Redesigning a nanobody against a DUF3795 protein

The target is a DUF3795 domain-containing protein from Lentisphaerota.

Target sequence: MPINISPCGLVCSRCDAYRATQENSAEKLELVAADWRKRYHCDEIRAESIACDGCMTEGGRKCHHCEYSCPIRPCAISKGVKLCSECAEYPCAKLKEFYSFAPERSEAMKKMLDAIAEVEKKMHSAF

Starting nanobody, numbered sequentially rather than by an antibody scheme: QVQLQESGGGLVQAGGSLRLSCAASGTTVSRHNMGWYRQAPGKQREWVAGILTNGRTNYADFVKGRFTISRDNAKNTVFLQMNSLKPEDTAVYYCNRIFPFGGFAYHPWGKGTQVTVSS

Modelled complex:
Amino acid sequence: MPINISPCGLVCSRCDAYRATQENSAEKLELVAADWRKRYHCDEIRAESIACDGCMTEGGRKCHHCEYSCPIRPCAISKGVKLCSECAEYPCAKLKEFYSFAPERSEAMKKMLDAIAEVEKKMHSAF
Amino acid sequence: QVQLQESGGGLVQAGGSLRLSCAASGTTVSRHNMGWYRQAPGKQREWVAGILTNGRTNYADFVKGRFTISRDNAKNTVFLQMNSLKPEDTAVYYCNRIFPFGGFAYHPWGKGTQVTVSS
């Protein structure tokens, strides 16, 4: 399965909902939905609401959060960046707020984007 | 069915204080990250403050120590204490559950509560 990384640094290719969707496994996707209902205490979560082809895939399915609530995806699209680390404003308050609600899960994402951003700064200053 | 009812808004002079309440039904506030958001006319809704299930709190940079989020689990209610209010705080304030990263739910918004800060 190809690596797929969202602008915020989430590795979509490691997400259970993304993987179940790419495998065309309705059974696995329902198991993910059931797990997430328990994990997030949210009985509203259904398999069809979490099916995902990656948030930056044009014309693809997106989980309900990415479609209606995520502030990062629309920003990345409007700025024409594939990763927030490519944005001149990185690190920004919008991304900091986004990470604050899952600090342990976002640590690896932030470390990756910080490393990429540092390389970008060094290349820019060499000009 | 999840319902969130915001209250406590009103008209206040700059420098004043208000305490907002978010009474929840159909869900248990202590089991979710909860947040306050605001929307001024012609602007997008923006996050103001959050409280995690473990009790940790965080705030948007513009709050600068003026607001405090809290919850009362027995009343199934989340609060926003707003001090040192400024005219730019004028907005409709909403509460909701917060589901980060791939976790997902329908996010019903309440009617909100109007906060108006006069200079």
């Amino acid at each position: 399965m190809p690596i797929n990384i969202s602008p915020c640094g989430l590795v979509c290719s490691r997400c259970d909902a993304y993987r179940a969707t790419q495998e065309n496994s309705a059974e696995k996707l329902e198991l993910v939905a059931a797990d997430w209902r328990k994990r997030y205490h949210c009985d509203e979560i259904r398999a069809e609401s979490i099916a995902c082809d990656g948030c930056m895939t044009e014309g693809g399915r997106k989980c309900h959060h990415c479609e209606y609530s995520c502030p990062i995806r629309p920003c990345a699209i409007s700025k024409g960046v594939k990763l927030c680390s490519e944005c001149a404003e990185y690190p920004c308050a919008k991304l900091k707020e986004f990470y604050s609600f899952a600090p342990e899960r976002s640590e690896a994402m932030k470390k990756m984007l910080d490393a990429i951003a540092e390389v970008e700064k060094k290349m820019h200053s060499a000009f | 069915q999840v319902q969130l009812q915001e209250s406590g808004g009103g008209l206040v002079q700059a420098g004043g204080s208000l305490r907002l309440s978010c009474a929840a039904s159909g869900t248990t506030v202590s089991r979710h990250n909860m947040g306050w958001y605001r929307q001024a006319p012609g602007k997008q809704r923006e996050w103001v403050a959050g409280i995690l299930t473990n009790g940790r709190t965080n705030y948007a940079d513009f709050v600068k120590g003026r607001f405090t989020i809290s919850r009362d689990n027995a009343k199934n209610t989340v609060f926003l204490q707003m001090n040192s209010l400024k005219p730019e705080d004028t907005a409709v304030y909403y509460c909701n559950r917060i589901f980060p990263f791939g976790g997902f739910a329908y996010h019903p918004w309440g009617k909100g509560t109007q906060v108006t800060v006069s200079s």

All structures and binding effects described here come from computation, and none has been measured.

1. What happens to binding if we change the nanobody's His32 to Phe, Phe101 to Met and Phe104 to Leu? It is predicted to weaken. The first replacement removes a polar ring from CDR1, and the others trade aromatic rings in CDR3 for flexible hydrophobic chains. Neither design can be placed reliably on the target, so contacts offer no explanation. The starting nanobody remains the reference, the best design so far.

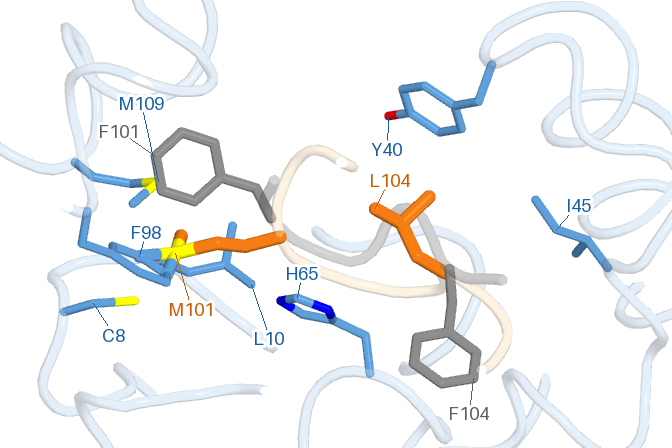
Binder Phe101 to Met and Phe104 to Leu, with old side chains gray, new ones orange, and target residues including Leu10, His65 and Phe98 blue. Each close-up shows one of several predicted models, with close polar atoms joined by dashes; the text goes by what most predictions agree on, which may be fewer bonds.

2. Changing binder Phe99 to Tyr would impair recognition of the target: true? True, recognition is expected to suffer. This CDR3 replacement keeps the ring and adds a hydroxyl, but without a dependable model of either complex we cannot tell what that group meets. Phe99 stays.

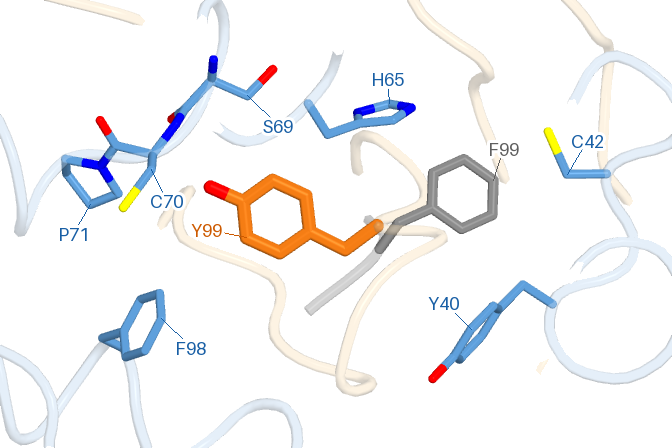
Binder Phe99 to Tyr, with target Tyr40, Cys42, His65 and Ser69.

3. Is a variant with Asn33 to His, Arg56 to Ile and Ile98 to Ala worth synthesizing for tighter binding? No, it is predicted to bind worse. The binder gains a ring in CDR1, loses a positive charge in CDR2 and sheds hydrophobic bulk in CDR3. Its placement is still uncertain, no single replacement can be blamed, and none is kept.

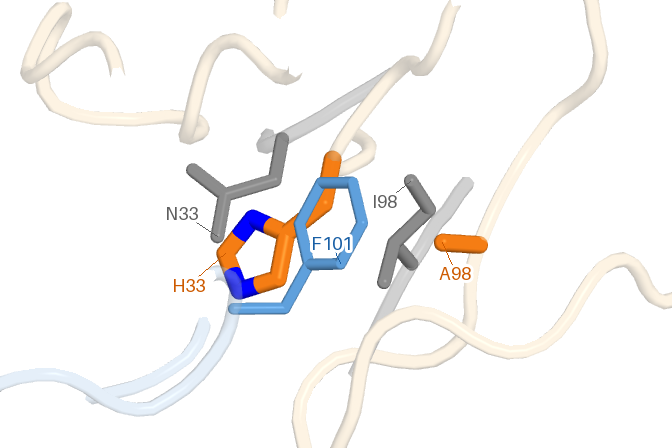
Binder Asn33 to His and Ile98 to Ala, with target Phe101.

4. How does binding respond if we change binder Arg56 to Tyr, Asn58 to Asp and Phe104 to Val? Computed binding gets weaker. CDR2 becomes more negative, while CDR3 exchanges a ring for a small branched side chain. Again there is no trustworthy pose to interpret, and the reference stands.

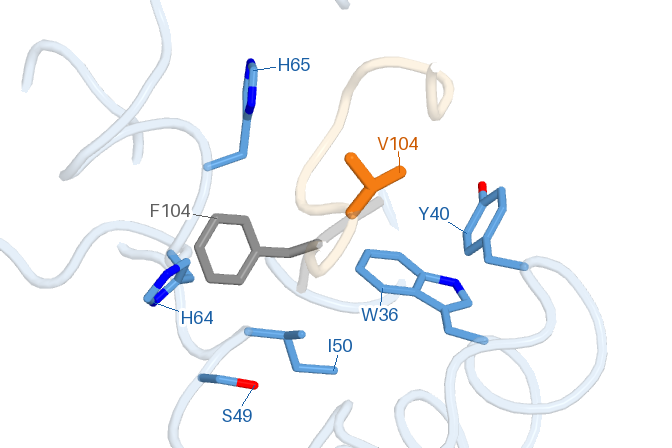
Binder Phe104 to Val, with target Trp36, Tyr40, Ser49 and His65.

5. Is it true that changing binder Asn58 to Thr, Ile98 to Asn and Pro100 to Leu would impair recognition? Yes, according to the prediction. Alongside a modest change in CDR2, these replacements make one CDR3 position polar and release proline's backbone constraint at another. The complex remains too uncertain to show which matters, and all three are dropped.

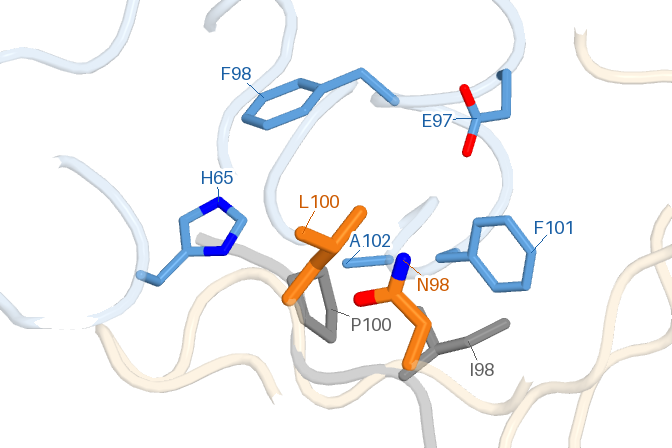
Binder Pro100 to Leu and Ile98 to Asn, with target Glu97, Phe98 and Phe101.

6. If we want tighter binding, is the nanobody with Phe101 to Arg worth making? Likely yes, since predicted binding improves. A credible pose now appears, in which this CDR3 arginine lies against target Trp36 and Tyr40 and hydrogen-bonds to the latter. Arginine's flat, polar end suits aromatic neighbors and may help settle the loop, although it also sits near the like charge of target Arg105. This variant becomes the reference.

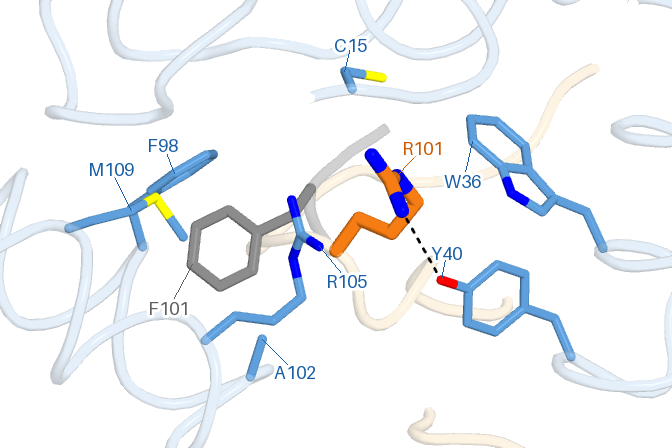
Binder Phe101 to Arg, with target Trp36, Tyr40 and Arg105.

7. What happens if we go with Asn54 to Asp, Ile98 to Lys and Phe104 to Gly in the binder? Modelled binding improves. In CDR3, Lys98 preserves isoleucine's contact with target Phe101 and adds a salt bridge to target Glu97, a good use of a hydrocarbon stem with a charged tip. Binder Phe104 rests on target His65, Cys66, Cys70 and Phe98, whereas glycine only grazes His65. Position 54, in CDR2, makes no lasting contact either way.

The pose also shifts. Framework Tyr37 gains a hydrogen bond to target Glu97, and framework Trp47 meets target Ser100. Binder Gly103 loses its backbone bond with target Phe98, and binder His107 leaves target Tyr68. The salt bridge plausibly helps, but its effect is not isolated. All three replacements carry forward.

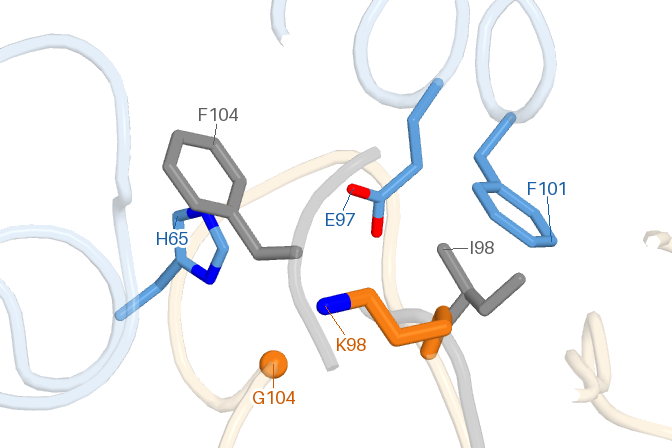
Binder Phe104 to Gly and Ile98 to Lys, with target His65, Glu97 and Phe101 and the old binder overlaid on the new pose.

8. Changing binder Gly50 to Leu would impair recognition: true? True, and the predicted loss is large. This CDR2 glycine just brushes target Phe101, and with leucine the nanobody no longer has a reliable pose. A light contact need not mean an empty cavity, and there may be no room here for a bulky side chain. Gly50 stays.

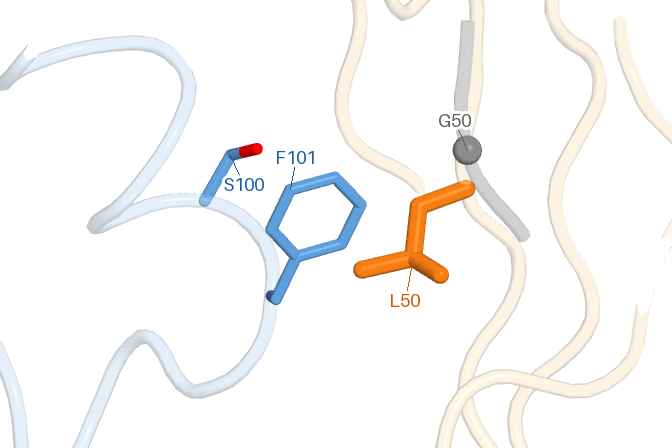
Binder Gly50 to Leu, with target Ser100 and Phe101.

9. Is the nanobody with Arg101 to Gln worth synthesizing for higher affinity? Likely yes, as it is predicted to bind far better. In the reference, this CDR3 arginine lies against target Trp36, Tyr40 and Arg105, bringing two positive charges together. Glutamine instead nestles against target Cys8, Leu10 and Phe98, while its backbone hydrogen-bonds to target Arg105.

Further along the loop, the backbones of binder Gly103 and Gly104 gain hydrogen bonds to the target's His65 backbone and Ser49, respectively, and binder Tyr106 meets target Tyr68. Relieving charge repulsion while staying polar probably lets the whole loop seat better. Gln101 joins the reference.

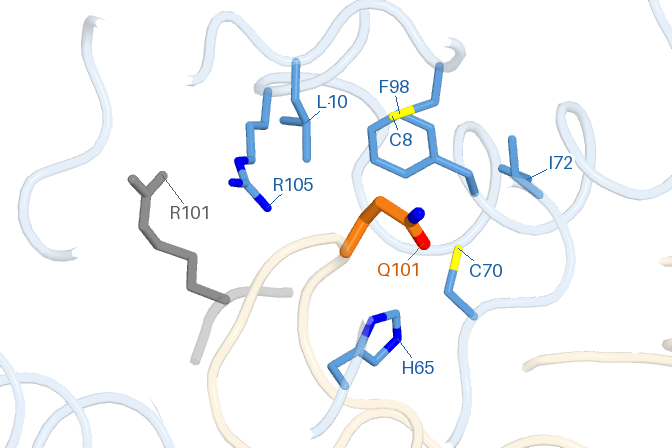
Binder Arg101 to Gln, with target Cys8, Leu10, Phe98 and Arg105 and the old binder overlaid on the new pose.

10. What does changing binder Pro100 to Phe do to binding? It becomes much weaker in the prediction. The CDR3 proline sits against target Tyr40, while phenylalanine reaches target Leu10, Phe98, Ala102, Arg105 and Met109. Binder His32 gains a hydrogen bond to the target's Tyr40 backbone, but binder Gln101 loses its contacts with target Cys8 and Phe98 and its bond to Arg105. The new ring appears to compete for its neighbor's site, and Pro100 is retained.

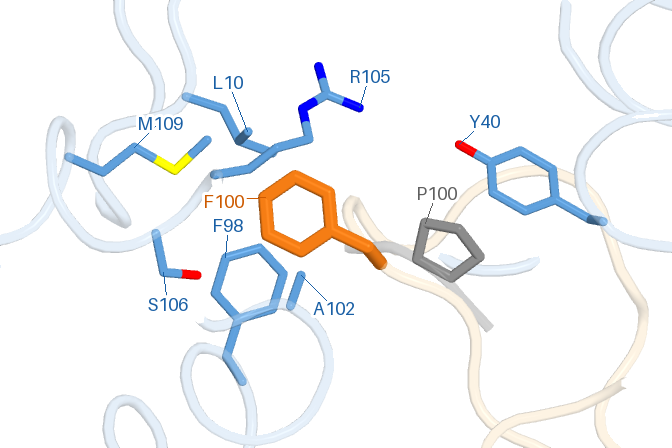
Binder Pro100 to Phe, with target Leu10, Tyr40, Phe98 and Arg105.

11. Is it true that changing binder Phe99 to Asn would impair recognition? Yes, computed recognition falls sharply. This CDR3 position leaves target Cys42 to touch His65 and hydrogen-bond to Ser69, and the pose moves. Binder Tyr106 picks up target Cys42 and Glu44, but binder Arg97 loses its salt bridge to Glu44, and binder Gln101 leaves target Cys8 and Leu10. The ring may hold the loop in register, so a new hydrogen bond seems poor compensation. Phe99 stays.

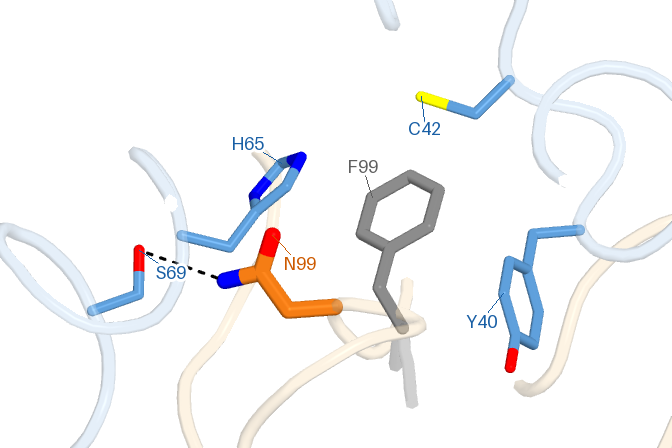
Binder Phe99 to Asn, with target Cys42, His65 and Ser69.

12. Would the nanobody with His32 to Phe be worth making for tighter binding? No, it is expected to bind far worse. The CDR1 histidine rests against target His41, whereas phenylalanine finds no stable partner. Binder Gln101 also loses target Cys8 and its bond to Arg105, and binder Gly103 loses its bond with target His65. Histidine may therefore support CDR3 indirectly, and it is kept.

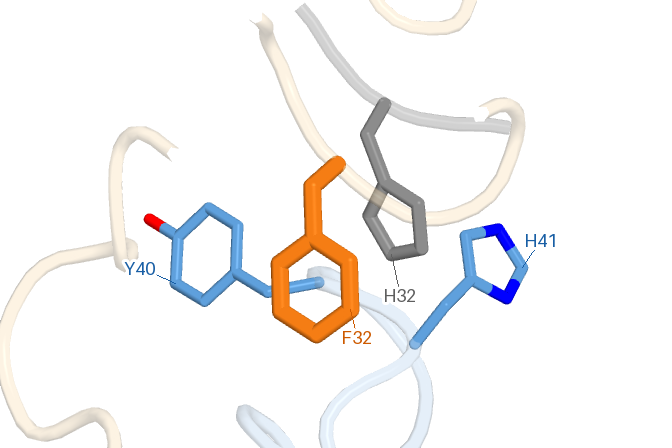
Binder His32 to Phe, with target Tyr40 and His41.

13. What happens to binding with binder Asn33 to Met, Gly50 to Arg and Gly103 to Leu? It is predicted to weaken greatly. In the reference, CDR1 Asn33 touches target Phe101 and hydrogen-bonds to its backbone, CDR2 Gly50 skims the same residue, and CDR3 Gly103 bonds backbone to backbone with target His65. The variant has no dependable pose. Crowding at position 50 would agree with round 8, though any of the three could contribute. None carries forward.

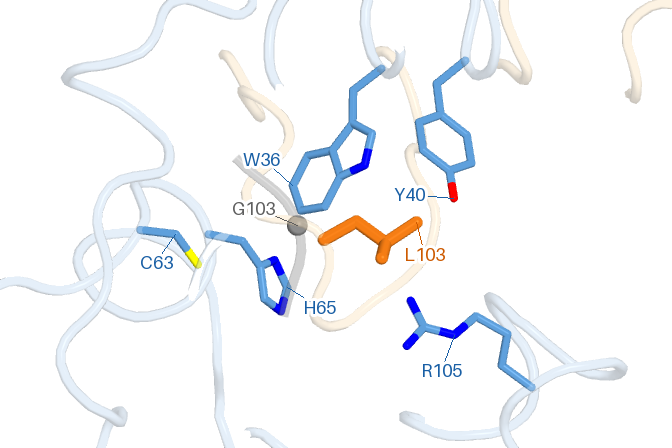
Binder Gly103 to Leu, with target Trp36, Tyr40, Cys63 and His65.

14. Changing binder His32 to Phe, Gln101 to Gly and Gly102 to Glu would impair recognition: true? True, the modelled loss is severe. Phe32 maintains the CDR1 contact with target His41 this time. In CDR3, Gly101 gives up glutamine's interactions and only grazes target His65 and Phe98.

Binder Gly102 lightly touches target Leu10, Trp36, Cys63, His65 and Cys66, whereas glutamate lies against target Trp36 and Tyr40, hydrogen-bonds to Tyr40 and forms a salt bridge with Arg105. These attractive contacts apparently cannot offset what is lost, although the three effects cannot be separated. The reference is unchanged.

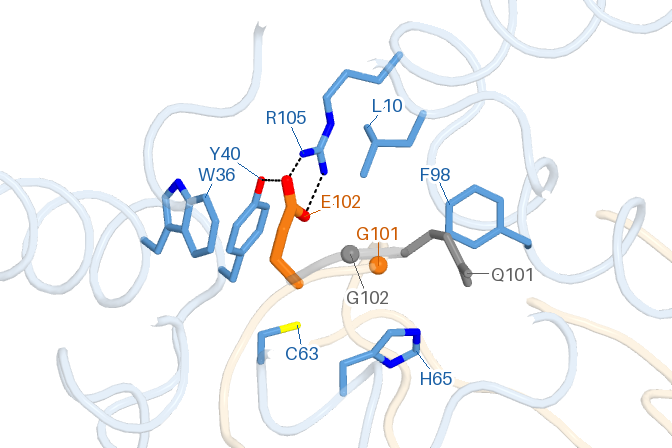
Binder Gly102 to Glu and Gln101 to Gly, with target Trp36, Tyr40, Phe98 and Arg105.

15. Is the nanobody with Arg56 to Asn worth synthesizing if we want tighter binding? No, its predicted binding is much poorer. The CDR2 arginine forms a salt bridge with target Glu104, while the shorter, neutral asparagine makes no persistent contact. The pose shifts: the backbone of binder Ala105 gains a hydrogen bond to target Ser69, but binder Gln101 leaves target Cys8, Leu10 and Phe98. The charge pair may help orient the whole nanobody. Arg56 remains.

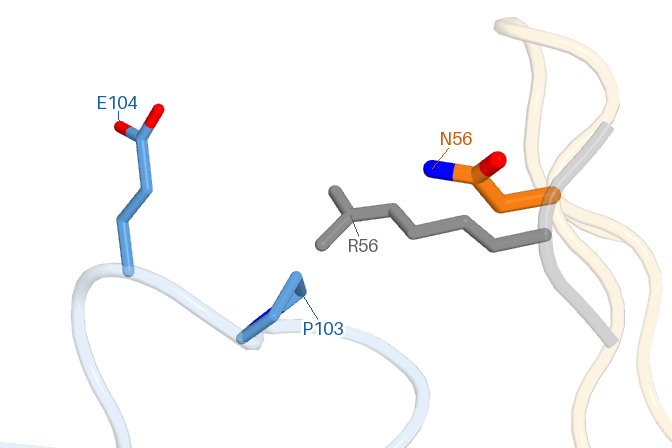
Binder Arg56 to Asn, with target Pro103 and Glu104.

16. How does binding respond if we change binder Gln101 to Phe? It is computed to get far weaker. The CDR3 ring still contacts target Leu10 and Phe98 and leans on Arg105, but the Cys8 contact and the hydrogen bond to Arg105 disappear. Although binder Phe99 gains target Tyr40, binder Asn58, Gly103 and Gly104 lose their hydrogen bonds to target Ser100, His65 and Ser49, respectively. Fit seems to matter more here than hydrophobicity, and Gln101 stays.

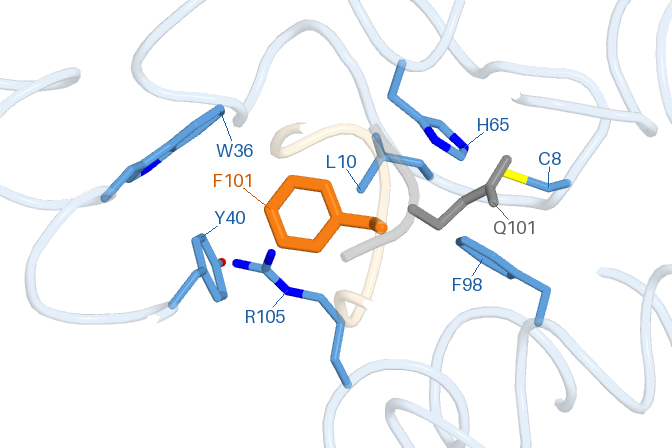
Binder Gln101 to Phe, with target Cys8, Leu10, Phe98 and Arg105.

The best design overall comes from round 9. It differs from the start by Asn54 to Asp, Ile98 to Lys, Phe101 to Gln and Phe104 to Gly, and is predicted to bind far better, with a confidently modelled interface.

Final sequence: QVQLQESGGGLVQAGGSLRLSCAASGTTVSRHNMGWYRQAPGKQREWVAGILTDGRTNYADFVKGRFTISRDNAKNTVFLQMNSLKPEDTAVYYCNRKFPQGGGAYHPWGKGTQVTVSS

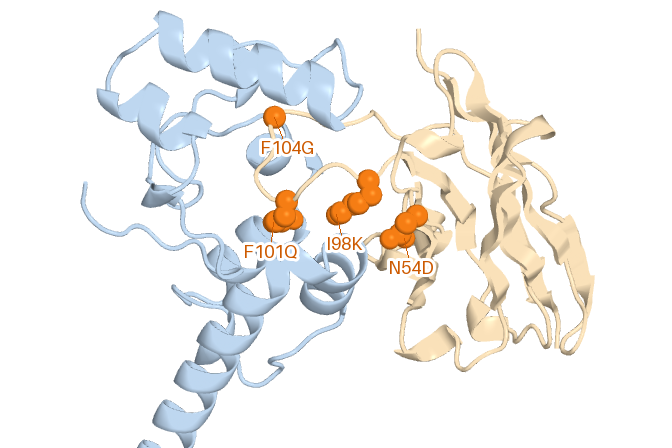
The whole final complex, with the target pale blue, the binder pale orange and side chains that differ from the start as orange spheres.

For this target, the predictions favor a closely fitted CDR3. Neutral glutamine at binder position 101, against target Cys8, Leu10 and Phe98, outperforms both arginine and phenylalanine. Beside it, binder Phe99 offers a nonpolar ring to target Cys42, and compact Pro100 meets target Tyr40. Glycines at binder positions 103 and 104 bond through their backbones to target His65 and Ser49.

The favored design also pairs binder Arg56, Arg97 and Lys98 with target Glu104, Glu44 and Glu97, though only Arg56 is tested alone. It keeps polar His32 against target His41, and surrounds target Phe101 with binder Asn33, Trp47, Leu52 and Lys98. The predictions argue against bulk at binder positions 50 and 100, positive charge beside target Arg105, and new local contacts that come at the cost of unseating binder Gln101.